# Variants of a minibinder against antibiotic biosynthesis monooxygenase

The target was antibiotic biosynthesis monooxygenase from Actinomycetes.

Target sequence: MSEIHLTGQLICKSEDEARIVTFHLAEHIERTRAEPGCVSFEVTAAGDPLVWSVEERFEDERVFKLHQERVAGSEWGRVTAGIERRYSIEGLAR

Starting binder sequence: GEKIIDVRFTIIDKDGNEIIRDRRIIAKDEEEEQLILNSLSNEAIGFVKKVDKEYFPDDGKDPETVEMEVYKDDGSLAQRVTIKVN

This is the structural model for those sequences.
Amino acid sequence: MSEIHLTGQLICKSEDEARIVTFHLAEHIERTRAEPGCVSFEVTAAGDPLVWSVEERFEDERVFKLHQERVAGSEWGRVTAGIERRYSIEGLAR
Amino acid sequence: GEKIIDVRFTIIDKDGNEIIRDRRIIAKDEEEEQLILNSLSNEAIGFVKKVDKEYFPDDGKDPETVEMEVYKDDGSLAQRVTIKVN
């Protein structure tokens, strides 16, 4: 089965939201990169201080779904739930 | 108080035809709203899995793209997730 490839942006609407991202991002990256099946996980500044570029690769759909479930129950997920996301996902099969 | 989450799925087939499905979710409070928002990417994946059965049962058309847009009470866009189907 093909890798799952997610690309996109995390878009803060205020400096308060950006501070939340900045405070929690390092741990989120560390935990995600430690997940079995995470091929790569990059979240980097996009030039605009309110915008982060996101690129993620996971071995298959099963591990991608497990990652999404962990994030949904995580502190990162809780504190960033309201921050705008624009993502494209490739590699999912019907 | 209650929070409204409006979800729009746009299904685009390989010929460029669009089908739009809207749903409204009512969260009882802000905590439930956050939980729902965090679950919606899995909802989009689940929707992709059902698309042929529910929208294209007998006509042979295959969806190529499913887009989910999520709006909060104040009209702001919370998420846009585009899924390209293999």
């Amino acid at each position: 089965m093909s890798e799952i490839h997610l690309t996109g942006q995390l878009i803060c609407k205020s400096e308060d939201e950006a501070r939340i991202v900045t405070f929690h991002l390092a741990e989120h990256i560390e935990r995600t990169r430690a997940e079995p099946g995470c091929v790569s996980f990059e979240v980097t500044a996009a030039g605009d201080p309110l915008v982060w570029s996101v690129e993620e690769r996971f071995e298959d759909e099963r591990v991608f779904k497990l990652h999404q479930e962990r994030v949904a129950g995580s502190e990162w997920g809780r504190v960033t739930a309201g921050i705008e996301r624009r993502y494209s996902i490739e590699g999912l099969a019907r | 108080g209650e929070k409204i989450i409006d979800v729009r799925f746009t299904i685009i087939d390989k010929d460029g035809n669009e089908i739009i499905r809207d749903r409204r979710i009512i969260a009882k409070d802000e905590e439930e709203e956050q939980l729902i928002l965090n679950s919606l990417s899995n909802e989009a994946i689940g929707f992709v899995k059902k698309v042929d059965k529910e929208y294209f049962p007998d006509d042979g058309k295959d969806p190529e793209t499913v887009e989910m847009e999520v709006y909060k009470d104040d009209g702001s866009l919370a998420q846009r997730v585009t899924i390209k189907v293999n």

All structures and outcomes described here were predicted by computation, and none was measured in the laboratory.

## I83→E

The mutation I83→E caused a large decrease in predicted affinity, so the starting design remained the baseline. In strand 4 of the binder, I83 lay against target I89 and L92. Glutamate reached the same residues, but probably paid heavily for placing a charge against hydrophobic side chains. Contacts also shifted elsewhere: some formed, while the salt bridge from binder D52 to target R94 was among those lost.

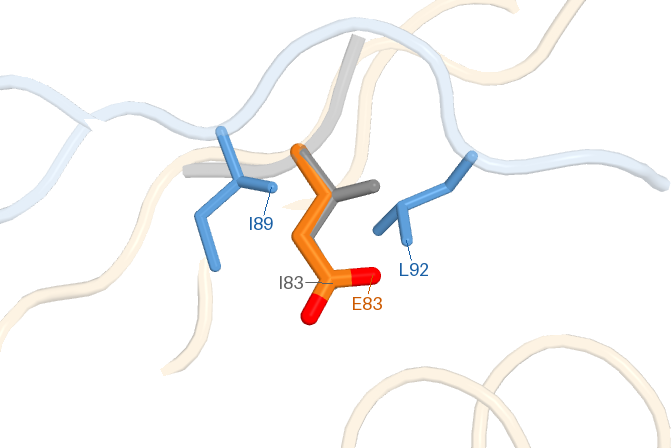
I83→E beside target I89 and L92, with the old side chain in gray, the new one in orange and target residues in blue. Each close-up shows one of several predicted models, with close polar atoms joined by dashes; the discussion ignores those that don't recur across predictions.

## T82→Y

T82→Y was strongly disfavored by the calculation. This strand 4 position kept its backbone hydrogen bonds to target Y87 and I89, and the new ring met target S88, but binder K84 lost its salt bridge to target E90. The bulky tyrosine may have fitted the paired strands less well than threonine.

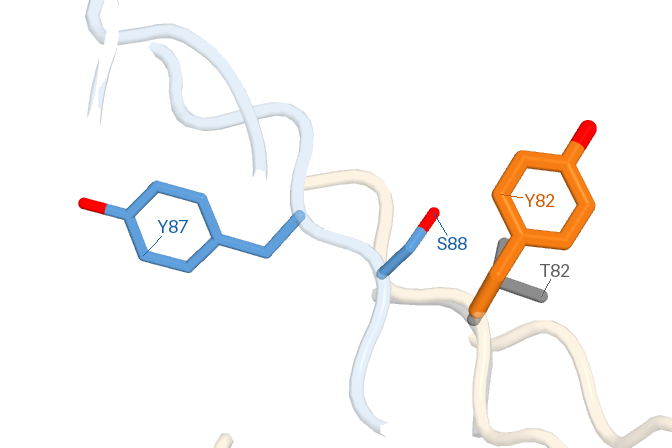
T82→Y with target Y87 and S88.

## L77→R

The L77→R mutant was predicted to bind more weakly. Leucine, in a binder loop, only grazed target K13, E84 and R86. Arginine formed a salt bridge with E84 but also approached the positive R86, and that repulsion may have outweighed the new attraction.

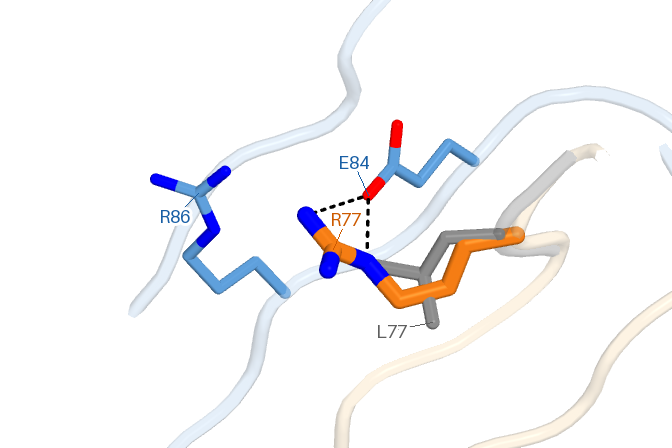
L77→R with target E84 and R86.

## G46→D

Predicted affinity increased with G46→D, and this mutant became the baseline. Glycine in binder helix 1 had made no lasting contact, whereas aspartate formed a salt bridge with target K65. One turn away, binder N42 settled against target K65 and Q68 and hydrogen-bonded to the K65 backbone. The gain need not have come from charge, since replacing a flexible glycine can also steady a helix.

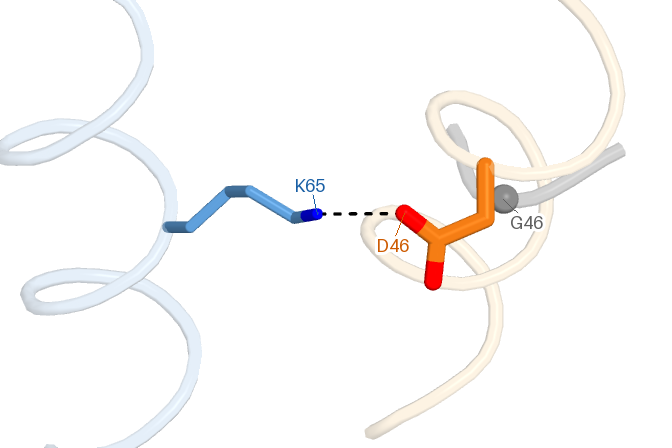
G46→D with target K65.

## V81→I

V81→I left predicted affinity essentially unchanged and was not kept. Both side chains rested on target I89 from binder strand 4, and the extra carbon found no new partner.

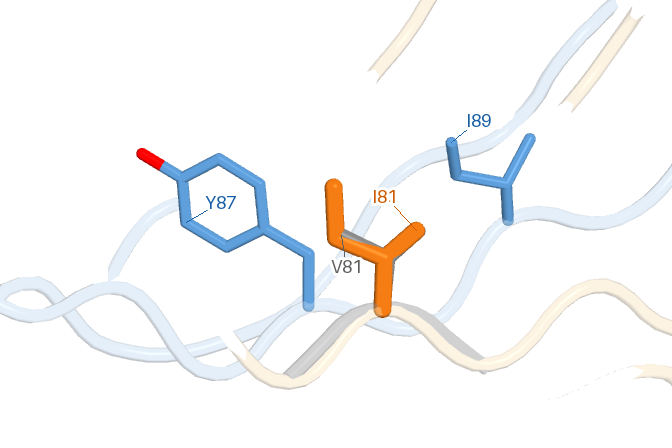
V81→I with target Y87 and I89.

## N38→T

N38→T was predicted to destabilize the complex. Asparagine in helix 1 sat against target A72 and G77 and hydrogen-bonded to the G77 backbone. Threonine preserved the packing and added target A81, but lost the hydrogen bond, and the bond from binder N42 to target K65 also disappeared. The longer amide was probably better able to reach the target's main chain.

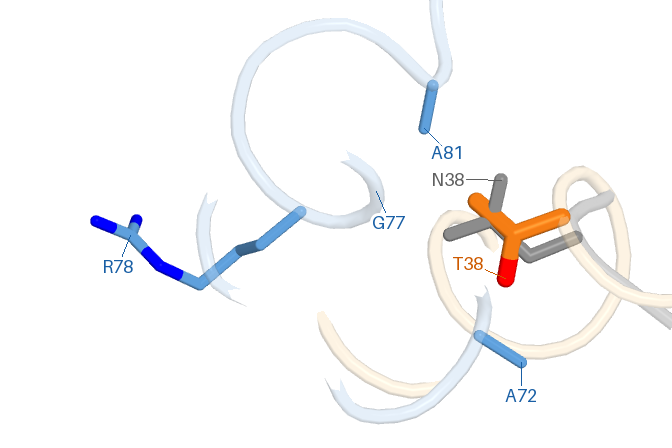
N38→T with target A72, G77, R78 and A81.

## K84→M

The K84→M mutant ranked level with the baseline, and lysine was retained. Methionine maintained the strand 4 backbone hydrogen bond to target I89 and the packing against target E90, giving up only the salt bridge to E90. That charge pair apparently mattered little, so its loss was unlikely to explain the T82→Y result alone.

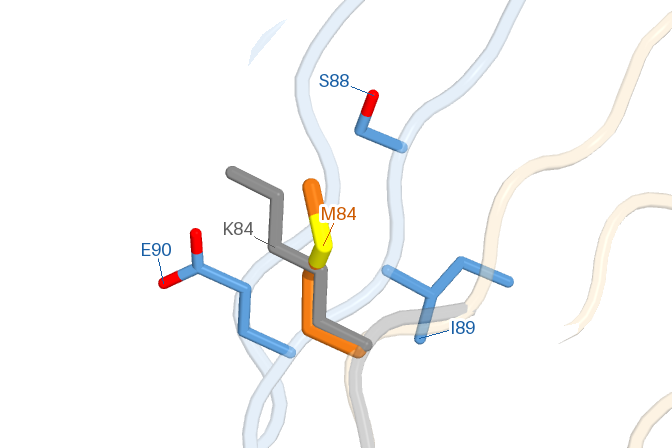
K84→M with target S88, I89 and E90.

## L37→V

With L37→V, predicted affinity decreased sharply. Either residue in helix 1 merely brushed target A81, and although binder N42 lost its hydrogen bond to target K65, the contacts did not account for so large an effect. Valine branches at its β-carbon and suits helices less well than leucine, so it may have disturbed the binder's own structure.

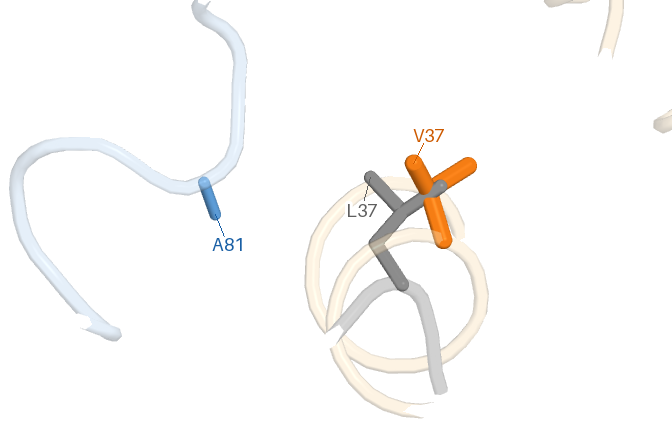
L37→V with target A81.

## A78→M

The calculation neither favored nor disfavored A78→M, and alanine stayed. The backbone hydrogen bond from strand 4 to target R85 persisted, while methionine added a contact with target G82 that brought no evident benefit.

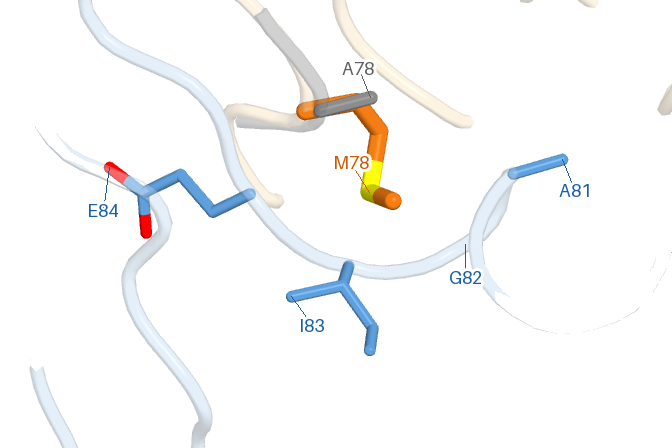
A78→M with target A81, G82, I83 and E84.

## Q34→E

Q34→E made no appreciable difference to predicted affinity and was set aside. Glutamine and glutamate are similar in shape, and both leaned on target A81 from helix 1. The added charge formed no salt bridge.

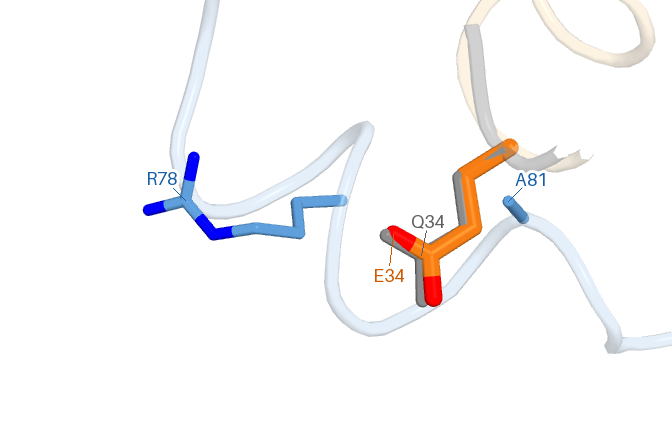
Q34→E with target R78 and A81.

## S41→I

The S41→I mutant was predicted to bind more tightly, and I41 joined D46 in the baseline. Serine in helix 1 had hydrogen-bonded to target Q68. Isoleucine exchanged that bond for packing against target F64, Q68 and Y87. In addition, binder L37 now met target A81, and binder V81 met target Y87. Covering the aromatic rings with a larger nonpolar side chain was probably worth more than the polar contact.

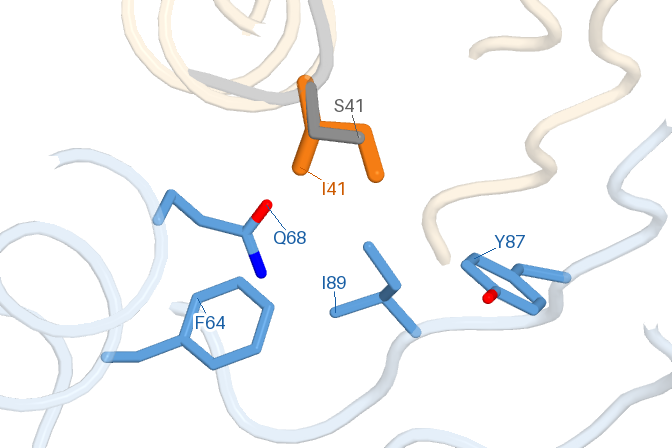
S41→I with target F64, Q68, Y87 and I89.

## D46→H

D46→H ranked about the same as the baseline, which kept its aspartate. Histidine lost the salt bridge to target K65 and made no persistent contact in its place. This suggested that the earlier gain at this helix position owed more to removing glycine than to pairing charges.

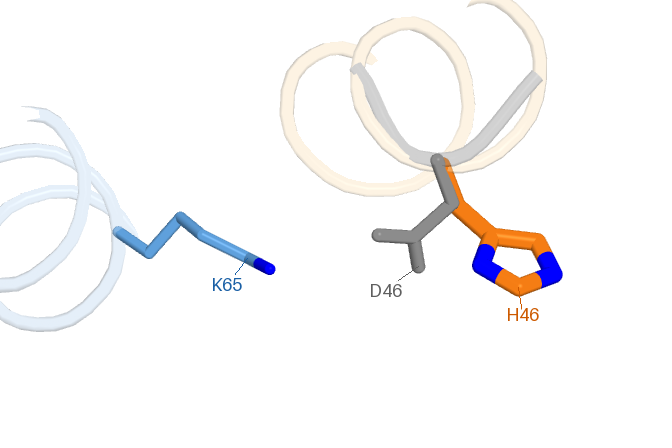
D46→H with target K65.

## N42→S

Predicted affinity held steady with N42→S, which was not carried forward. Asparagine in helix 1 had contacted target K65 and Q68 and hydrogen-bonded to the K65 backbone, whereas serine scarcely reached either residue. These interactions thus appeared dispensable, making them a doubtful explanation for the earlier outcomes in which they came or went.

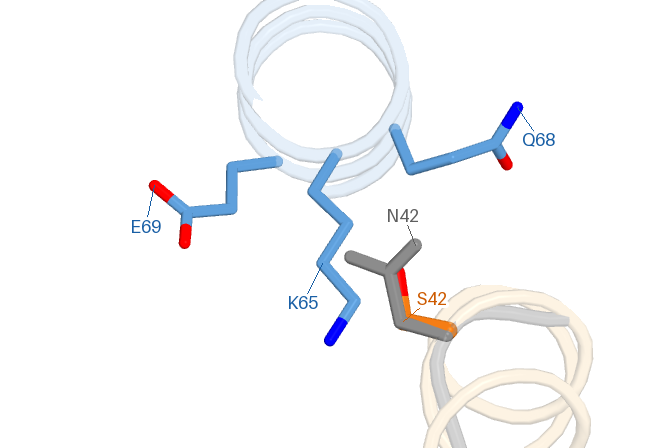
N42→S with target K65, Q68 and E69.

## I45→M

The I45→M mutant was predicted to bind about as tightly as the baseline, so isoleucine remained. From helix 1, I45 touched target E61, F64, K65 and L92, and methionine kept all but K65. Binder V48 gained contact with target L92, while binder D46 came near the like-charged target E61. These small changes may have offset one another.

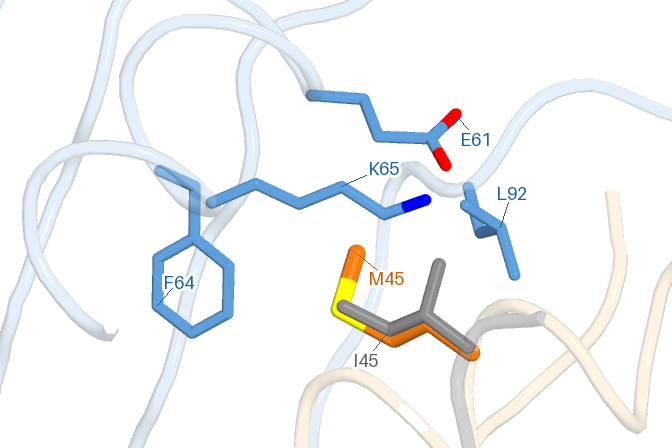
I45→M with target E61, F64, K65 and L92.

## E64→F

E64→F was predicted to stabilize the complex and was added to the baseline. Glutamate in binder strand 3 had no consistent partner on the target, but phenylalanine lay against target R94. Binder D62 also gained a backbone hydrogen bond to R94, and binder V48 packed against target L92. An aromatic ring offers a broad surface to an arginine side chain, and here it may have helped to hold the target's C-terminal tail.

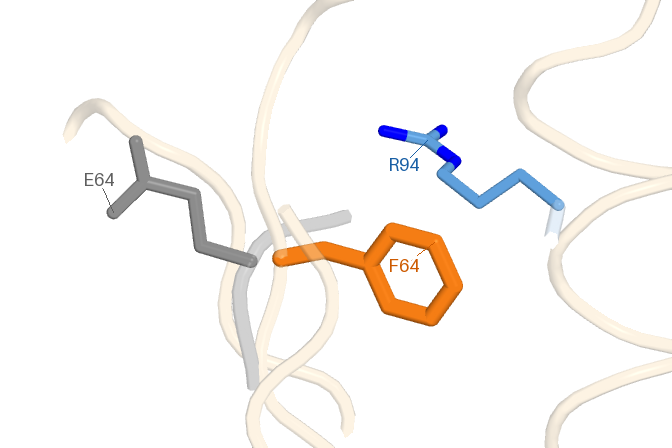
Binder E64→F with target R94.

## R80→L

R80→L was neutral in the calculation and was not adopted. Leucine kept the strand 4 backbone hydrogen bonds to target R85 and Y87, and replaced a like-charge approach to target R86 with packing. Any benefit may have been cancelled by the loss of contact between binder V81 and target Y87.

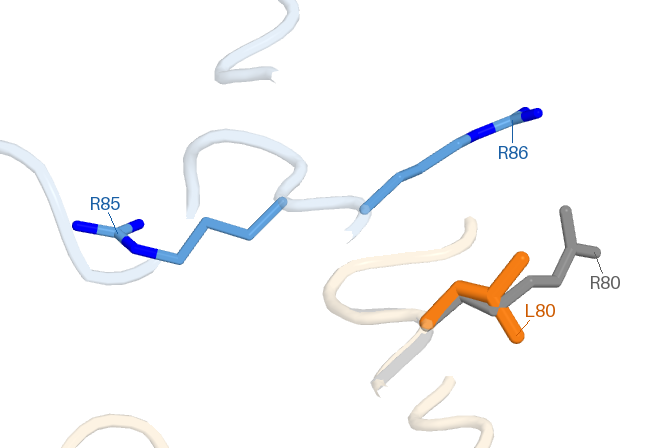
R80→L with target R85 and R86.

## Q79→K

The Q79→K mutant ranked neither higher nor lower, leaving the baseline intact. Glutamine in strand 4 had made only glancing contact with target R85. Lysine brought a positive charge near that arginine, while binder N38 gained contact with target A81. The flexible lysine perhaps stayed solvated enough to soften the repulsion.

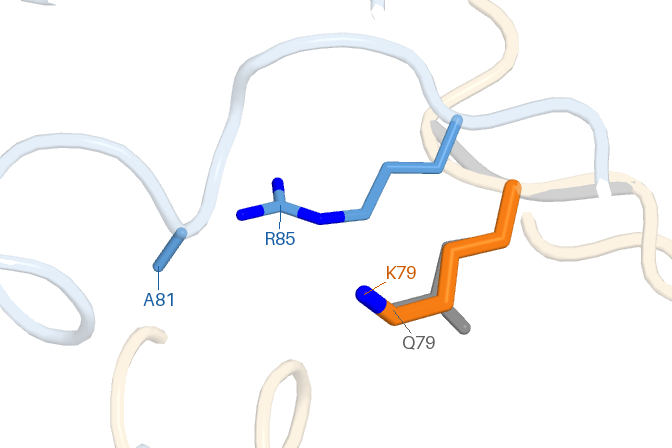
Q79→K with target A81 and R85.

## G46→D/S41→I/E64→F

The best design overall carried G46→D/S41→I/E64→F. It ranked far higher than the starting binder, and its interface was predicted with confidence.

Final binder sequence: GEKIIDVRFTIIDKDGNEIIRDRRIIAKDEEEEQLILNSLINEAIDFVKKVDKEYFPDDGKDPFTVEMEVYKDDGSLAQRVTIKVN

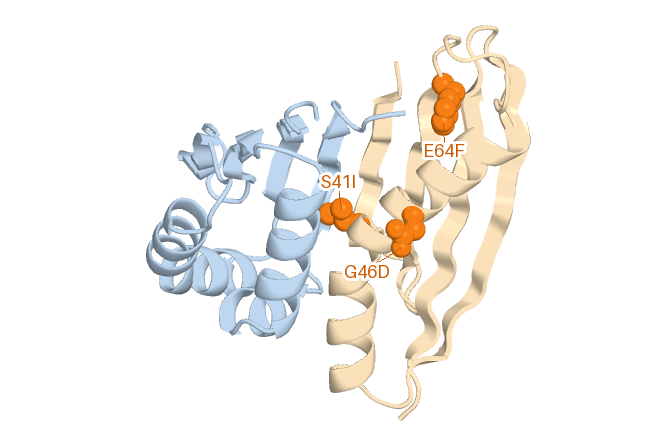
The whole final complex, with the target in pale blue, the binder in pale orange and the side chains of G46→D/S41→I/E64→F as orange spheres.

## What the target wanted from a binder

The predictions favored a binder that paired strand 4 with the target strand from R85 to I89, through backbone hydrogen bonds at binder positions 78, 80, 82 and 84. Side chains at 78 to 81 and at 84 tolerated the substitutions tried. Position 83 did much better with a hydrophobic residue facing target I89 and L92, and position 82 with threonine than with tyrosine.

Along binder helix 1, the calculation preferred leucine at 37, an asparagine at 38 that reached the backbone of target G77, and a nonpolar side chain at 41 against target F64 and Y87. Isoleucine or methionine served at 45. At 46, aspartate ranked above glycine, and histidine did about as well as aspartate. In binder strand 3, an aromatic ring at 64 was favored beside target R94.

The changes to avoid, according to the predictions, were a negative charge at binder position 83, a bulky ring at 82, arginine at 77 near target R86, and β-branched replacements at 37 and 38. A new salt bridge alone was an unreliable guide to higher predicted affinity.